The target was a head-to-tail stopper, a type of protein that sits where a bacteriophage's head joins its tail. The site addressed by the binder took in one face of a helix, the neighbouring strands and the loops around them.

Target sequence: MAARHVMAEHGAVYRAVINWTEVPGKGGTPHTEYEGPYGTPGAAQGRVTFWENSLRDFETGETRATGHVEQGVVTEWTPYLPAKKPRRKGGRA

The starting design, an 82-residue minibinder: MSTREELLSAVKPFAKNLRKHGMDREAVDRFEKAATEAETAIEIYRATKRFHREHPGNQDVAIFLRFVEHFLKANGFGDQLD

Predicted structure:
């Protein structure tokens, strides 16, 4: 599947925040995965729902993956300047 | 529940959801069968790594592999990964 374009001009982008419990009932450290950014909250919510269903315990109905959507606001655009590259001796083209 | 059983309990819903979202059924079936037949948690990890290697651009599989790795590290198997 090709990567989706995100088009944001001083607007909001969205990401899925997925929290996974490692050992039910043992109080282990949760693991967090991020998917995004997306141009709509619905796209991000779809990823949360996918993982909530993918890790659902079929006997209890509880899921090991819980999540929510986060909104990010782009406040400015700045030029991207690549890091300086060392030039080898005689860096002729 | 053992670490192997916990991982297998995550594999089955994941496989079901992959099929529901249109992933190649034969590939998913092979992965689930390997995980189900595994005798250890590390064998499930190996099956998951192989599944990822066979589908390197599939984000769902990559993320699930990270879940398996995280889970195994938390359960004391960290030295056996990679």
């Amino acid at each position: 599947m090709a990567a989706r374009h995100v088009m944001a001009e001083h607007g909001a982008v969205y990401r899925a925040v997925i929290n996974w419990t490692e050992v039910p009932g043992k109080g282990g450290t949760p693991h967090t995965e991020y998917e995004g950014p997306y141009g709509t909250p619905g796209a991000a919510q779809g990823r949360v729902t996918f993982w909530e269903n993918s890790l659902r315990d079929f006997e209890t109905g509880e899921t090991r993956a819980t999540g929510h959507v986060e909104q990010g606001v782009v406040t400015e655009w700045t030029p991207y300047l690549p890091a300086k590259k060392p030039r080898r001796k005689g860096g002729r083209a | 529940m053992s670490t192997r059983e916990e991982l297998l309990s995550a594999v089955k819903p994941f496989a079901k959801n992959l099929r529901k979202h249109g992933m190649d059924r034969e590939a998913v079936d092979r992965f689930e069968k390997a995980a189900t037949e595994a005798e250890t948690a590390i064998e499930i990890y190996r099956a998951t790594k192989r599944f990822h290697r066979e589908h390197p651009g599939n984000q769902d599989v990559a993320i699930f592999l990270r879940f398996v790795e995280h889970f195994l590290k938390a359960n004391g198997f960290g030295d056996q990964l990679d």

Nothing was measured in a lab: all structures and outcomes here were computed. The binder met the target with its first and fourth helices. Each design added one mutation to the incumbent, the best design so far, and was judged against it.

In the N17P variant, predicted recognition of the target was poorer. From helix 1, Asn17 had rested against target Phe50 and Ser54, hydrogen bonding to Ser54 and to the backbone of Phe50. The mutant could not be placed reliably on the target. Proline lacks the side-chain amide and tends to disrupt helices, and either could have been responsible.

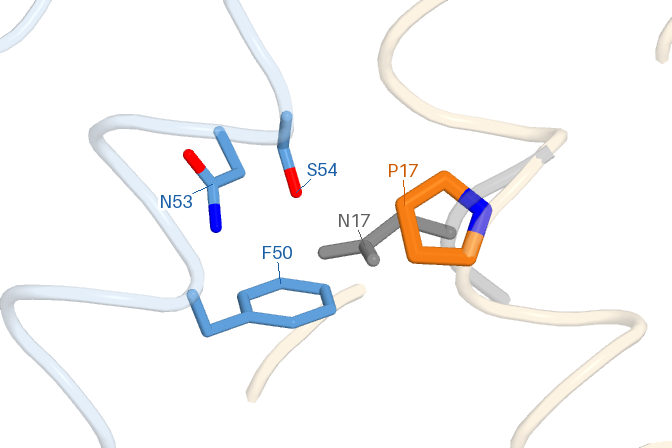
N17P near target Phe50, Asn53 and Ser54, with the old side chain in gray, the new one in orange and target residues in blue. The close-ups each come from a single predicted structure, whose polar contacts are dashed; the discussion ignores those that don't recur across predictions.

The short version for I63Y: likely worse binding. Ile63, on helix 4, had nestled among target Trp20, Glu33, Glu35 and Trp51. With tyrosine there, no trustworthy model of the complex emerged, perhaps because the long, rigid side chain did not fit that space.

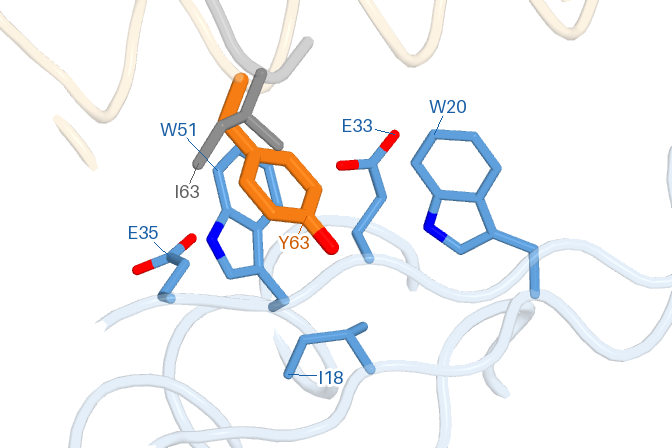
I63Y with target Trp20, Glu33, Glu35 and Trp51.

E6R was likely a wash. This helix 1 position kept its backbone hydrogen bond with target Arg64, and the arginine added a salt bridge to target Glu22. However, binder His70 lost its hydrogen bond to that glutamate, and binder Phe71 left target Val23. Gain and losses may have cancelled, and Glu6 stayed.

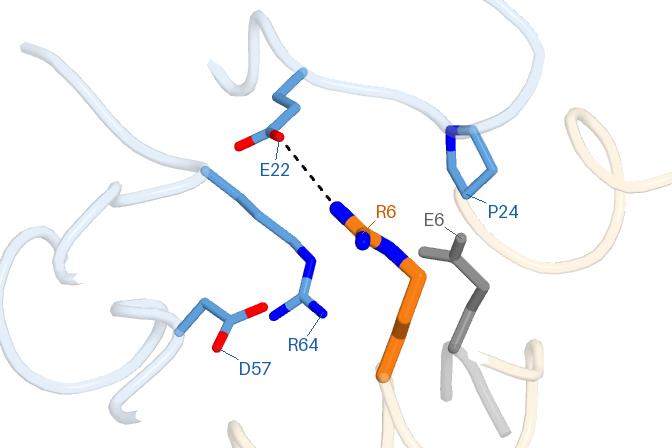
E6R with target Glu22, Pro24, Asp57 and Arg64.

With I63L, modelled recognition of the target was intact. Leucine touched the same target residues as isoleucine: Trp20, Glu33, Glu35 and Trp51. Taken with the tyrosine result, this suggested that a medium-sized aliphatic side chain suited the spot, wherever it branched. The mutation brought no advantage and was not kept.

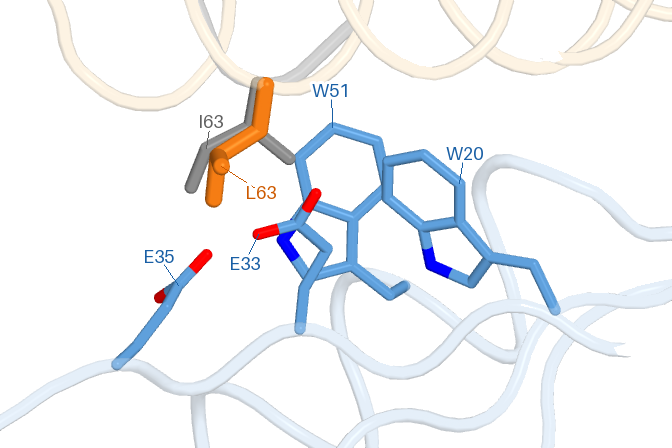
I63L among target Trp20, Glu33, Glu35 and Trp51.

For F64G, the prediction came down to worse binding. Phe64, on helix 4, had lain against target Trp51 and Leu55, and the glycine variant had no dependable bound arrangement. Removing the ring probably left that hydrophobic patch uncovered, and glycine may also have loosened the helix. The starting design remained the incumbent.

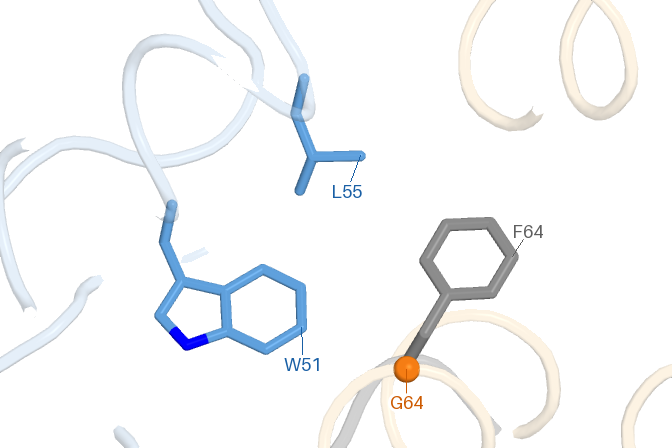
F64G opposite target Trp51 and Leu55.

M1R was likely a large improvement, and it became the incumbent. The methionine, in the binder's N-terminal loop, had made no lasting contact with the target. Arginine formed salt bridges with target Asp57 and Glu59, and this charge pairing apparently outweighed the nearness of the target's positive Arg64. The interface also shifted elsewhere. Binder Ser9 and Lys12 settled against target Phe58, binder His70 gained contact with target Trp20 as Ile63 lost it, and the hydrogen bond from His70 to target Glu22 disappeared.

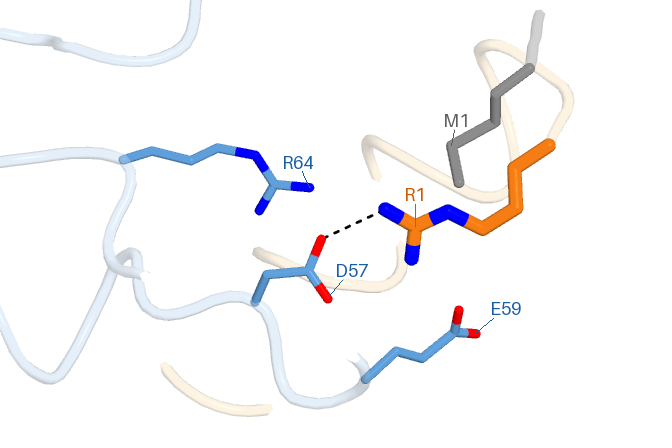
M1R with target Asp57, Glu59 and Arg64.

In the P13S variant, computed recognition of the target was better. Pro13, on helix 1, had leaned on target Ser54, whereas serine hydrogen bonded to the backbone of target Arg56. Nearby, binder Ser9 gained a hydrogen bond to the backbone of target Phe58, giving up its packing on that residue and its bond to target Arg64. The new polar contacts may have helped, as may removing a proline from a helix. Ser13 joined Arg1 in the incumbent.

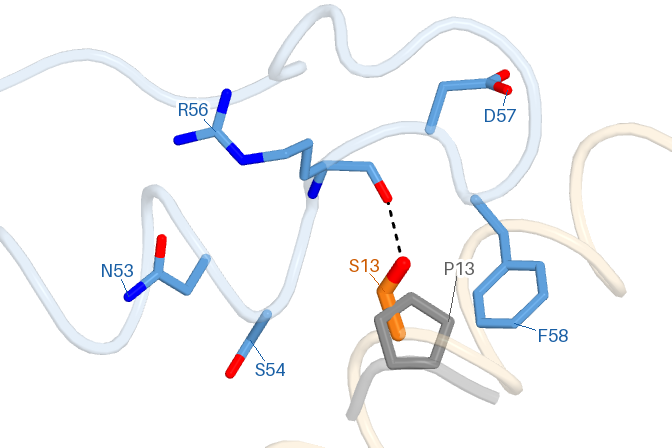
P13S beside target Ser54, Arg56, Asp57 and Phe58.

The short version for A10I: likely better binding. Ala10, also on helix 1, had only grazed target Ser54 and Arg64. Isoleucine reached far enough to press against target Leu55 and Arg64, plausibly filling an underused space with nonpolar surface. Binder Ser9 now lay against target Asp57 and Phe58, bonding backbone to backbone with the latter. Binder Glu6 lost its backbone bond with target Arg64, and binder Phe14 drew away from target Phe50. The incumbent now carried M1R+P13S+A10I.

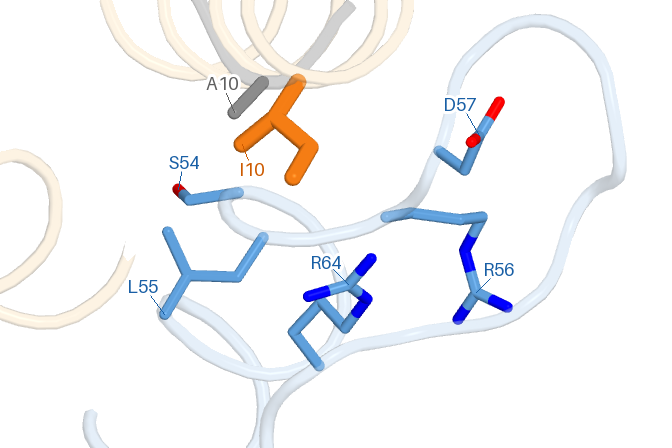
A10I with target Ser54, Leu55 and Arg64.

A74E was predicted to make little difference. Ala74, on helix 4, had brushed the target loop from Lys26 to Gly28. Glutamate met target Gly28 and formed a salt bridge with target Arg64, but was not retained. An ion pair can cost about as much in lost hydration as it returns, which may have happened here.

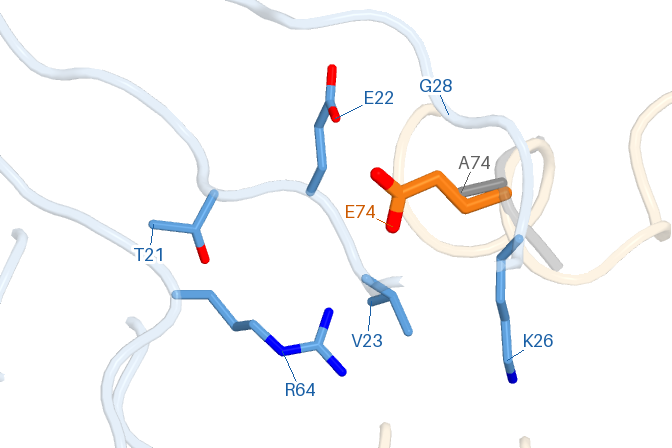
A74E with target Lys26, Gly28 and Arg64.

In the A74M variant, recognition of the target was expected to be unchanged. Methionine merely skimmed target Lys26 and Gly27, much as alanine had. This loop seemed to offer no pocket for a longer hydrophobic side chain, and Ala74 stayed.

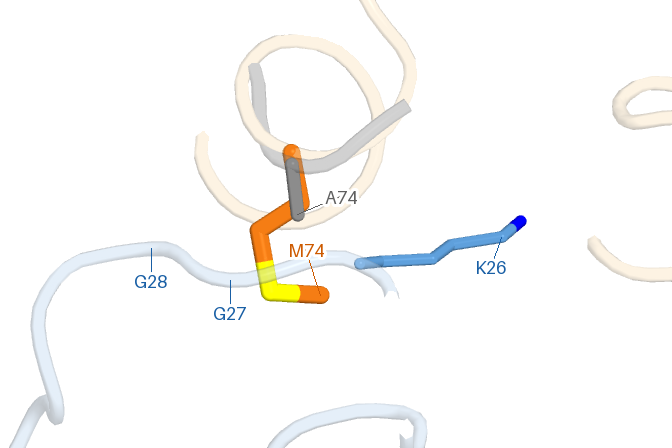
A74M beside target Lys26, Gly27 and Gly28.

For F71Y, the summary was likely no change in binding. On helix 4, Phe71 had rested on target Arg64, while tyrosine lay against target Val23 instead. Binder Arg1 also came close to the like charge of Arg64. The ring appeared to swap partners for no net benefit, and the incumbent stood.

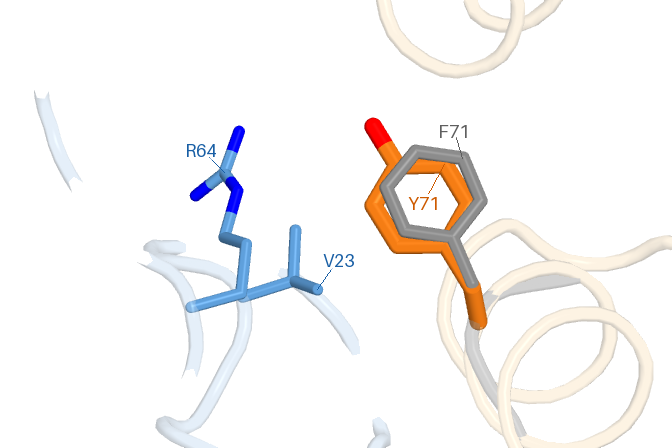
F71Y with target Val23 and Arg64.

F67S was likely a large setback. From helix 4, Phe67 had spanned target Trp20, Leu55 and Arg64, linking strand, helix and loop. Serine kept only the Trp20 contact, and binder Asn75 lost its hydrogen bond to target Lys26. The small polar side chain probably left a hollow in the middle of the interface, which added contacts from binder Ile10 and Asp60 did not offset.

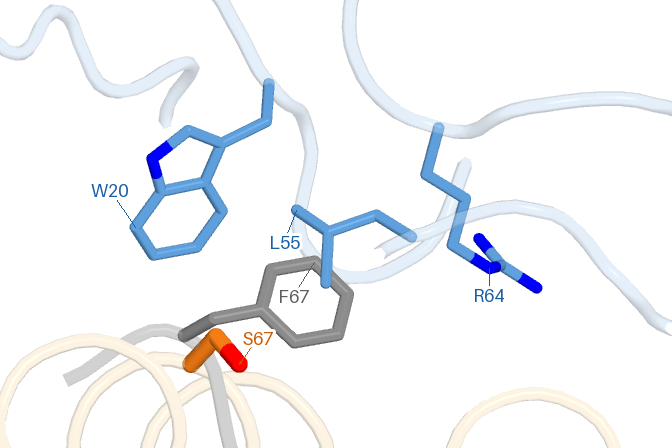
F67S facing target Trp20, Leu55 and Arg64.

With N75S, predicted recognition of the target held steady. Asn75, on helix 4, had hydrogen bonded to target Lys26, and the shorter serine found no consistent partner. A bond to a flexible loop lysine was presumably worth little. The incumbent kept its asparagine.

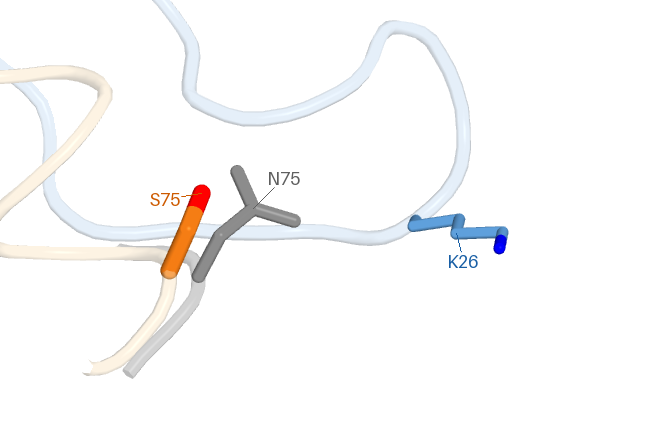
N75S near target Lys26.

The short version for H70F: likely no change. His70, on helix 4, had touched target Trp20 and His31 and hydrogen bonded to the backbone of target Thr29. Phenylalanine lost that bond but kept both ring contacts and reached target Thr21 and Glu22. Binder Ile63 traded target Glu35 for Trp20, and binder Asn75 let go of target Lys26. Broader packing may have balanced the lost hydrogen bonds, and His70 remained.

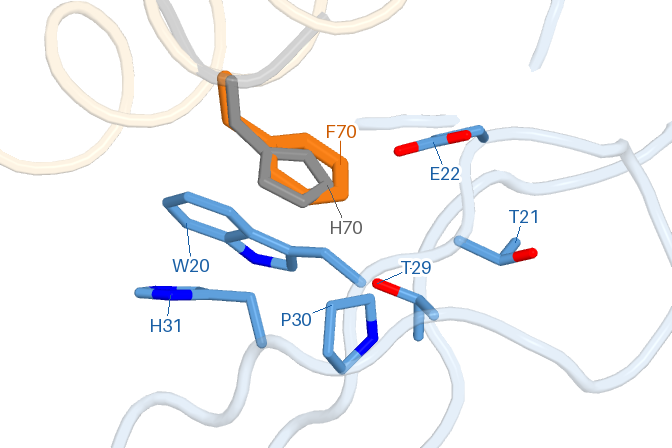
H70F with target Trp20, Thr21, Glu22, Thr29 and His31.

Q59H was likely a wash. Gln59, on helix 4, had scarcely reached target Glu35, and histidine made only glancing contact with target Glu35 and Arg47. Although binder Asp60 picked up target Trp51, position 59 seemed too peripheral for this exchange to matter, and it was not carried forward.

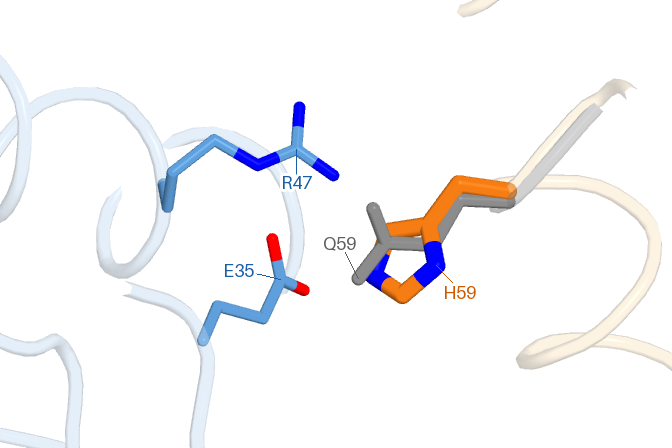
Q59H near target Glu35 and Arg47.

In the R66M variant, modelled recognition of the target was poorer. Arg66, on helix 4, had formed a salt bridge with target Glu33, whereas the uncharged methionine lay against target Trp20. Binder Ile63 also lost contact with target Glu33 and Glu35, as did binder Phe64 with target Trp51. The salt bridge may therefore have helped seat this whole stretch of helix.

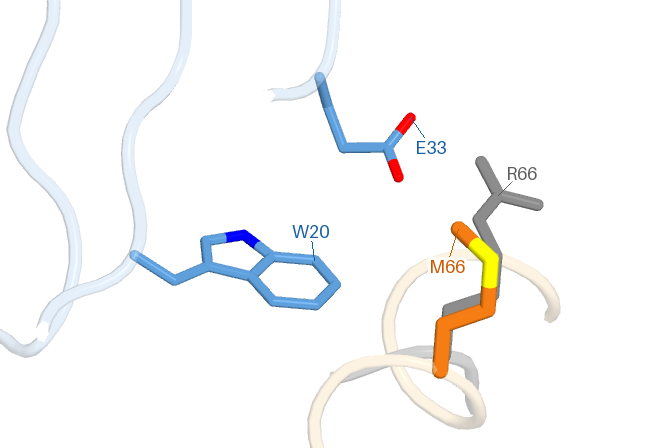
R66M with target Trp20 and Glu33.

The best design overall was M1R+A10I+P13S. It was predicted to bind far better than the starting design, and its interface was modelled with confidence.

Its sequence: RSTREELLSIVKSFAKNLRKHGMDREAVDRFEKAATEAETAIEIYRATKRFHREHPGNQDVAIFLRFVEHFLKANGFGDQLD

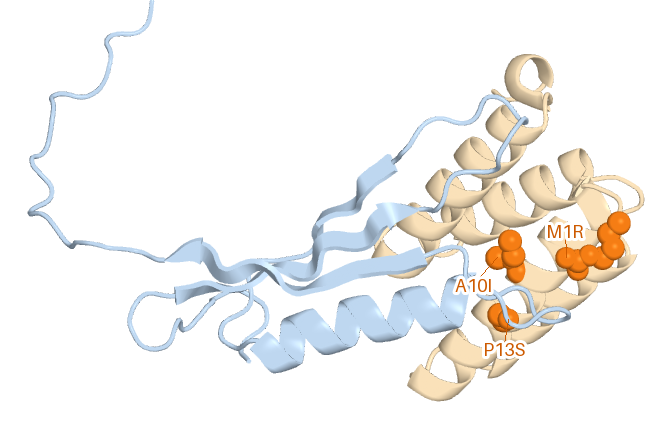
The whole final complex, with the target in pale blue, the binder in pale orange and the side chains of M1R+A10I+P13S as orange spheres.

Against this target, the predictions favored a hydrophobic core on binder helix 4. That meant large nonpolar side chains at positions 64 and especially 67, where phenylalanines together covered target Trp20, Trp51 and Leu55, along with isoleucine or leucine at 63. On helix 1 they favored isoleucine at 10 to extend the cover over target Leu55, with serine at 13 and asparagine at 17 to hydrogen bond to the target's backbone. Around this core they favored positive charge opposite acidic patches: binder Arg1 for target Asp57 and Glu59, and binder Arg66 for target Glu33.

The mutations tried at binder positions 6, 59, 70, 71, 74 and 75 made little predicted difference, even when they added a salt bridge. The choices the predictions disfavored were proline at 13 or 17, tyrosine at 63, glycine at 64, serine at 67, and uncharged methionine in place of arginine at 1 or 66.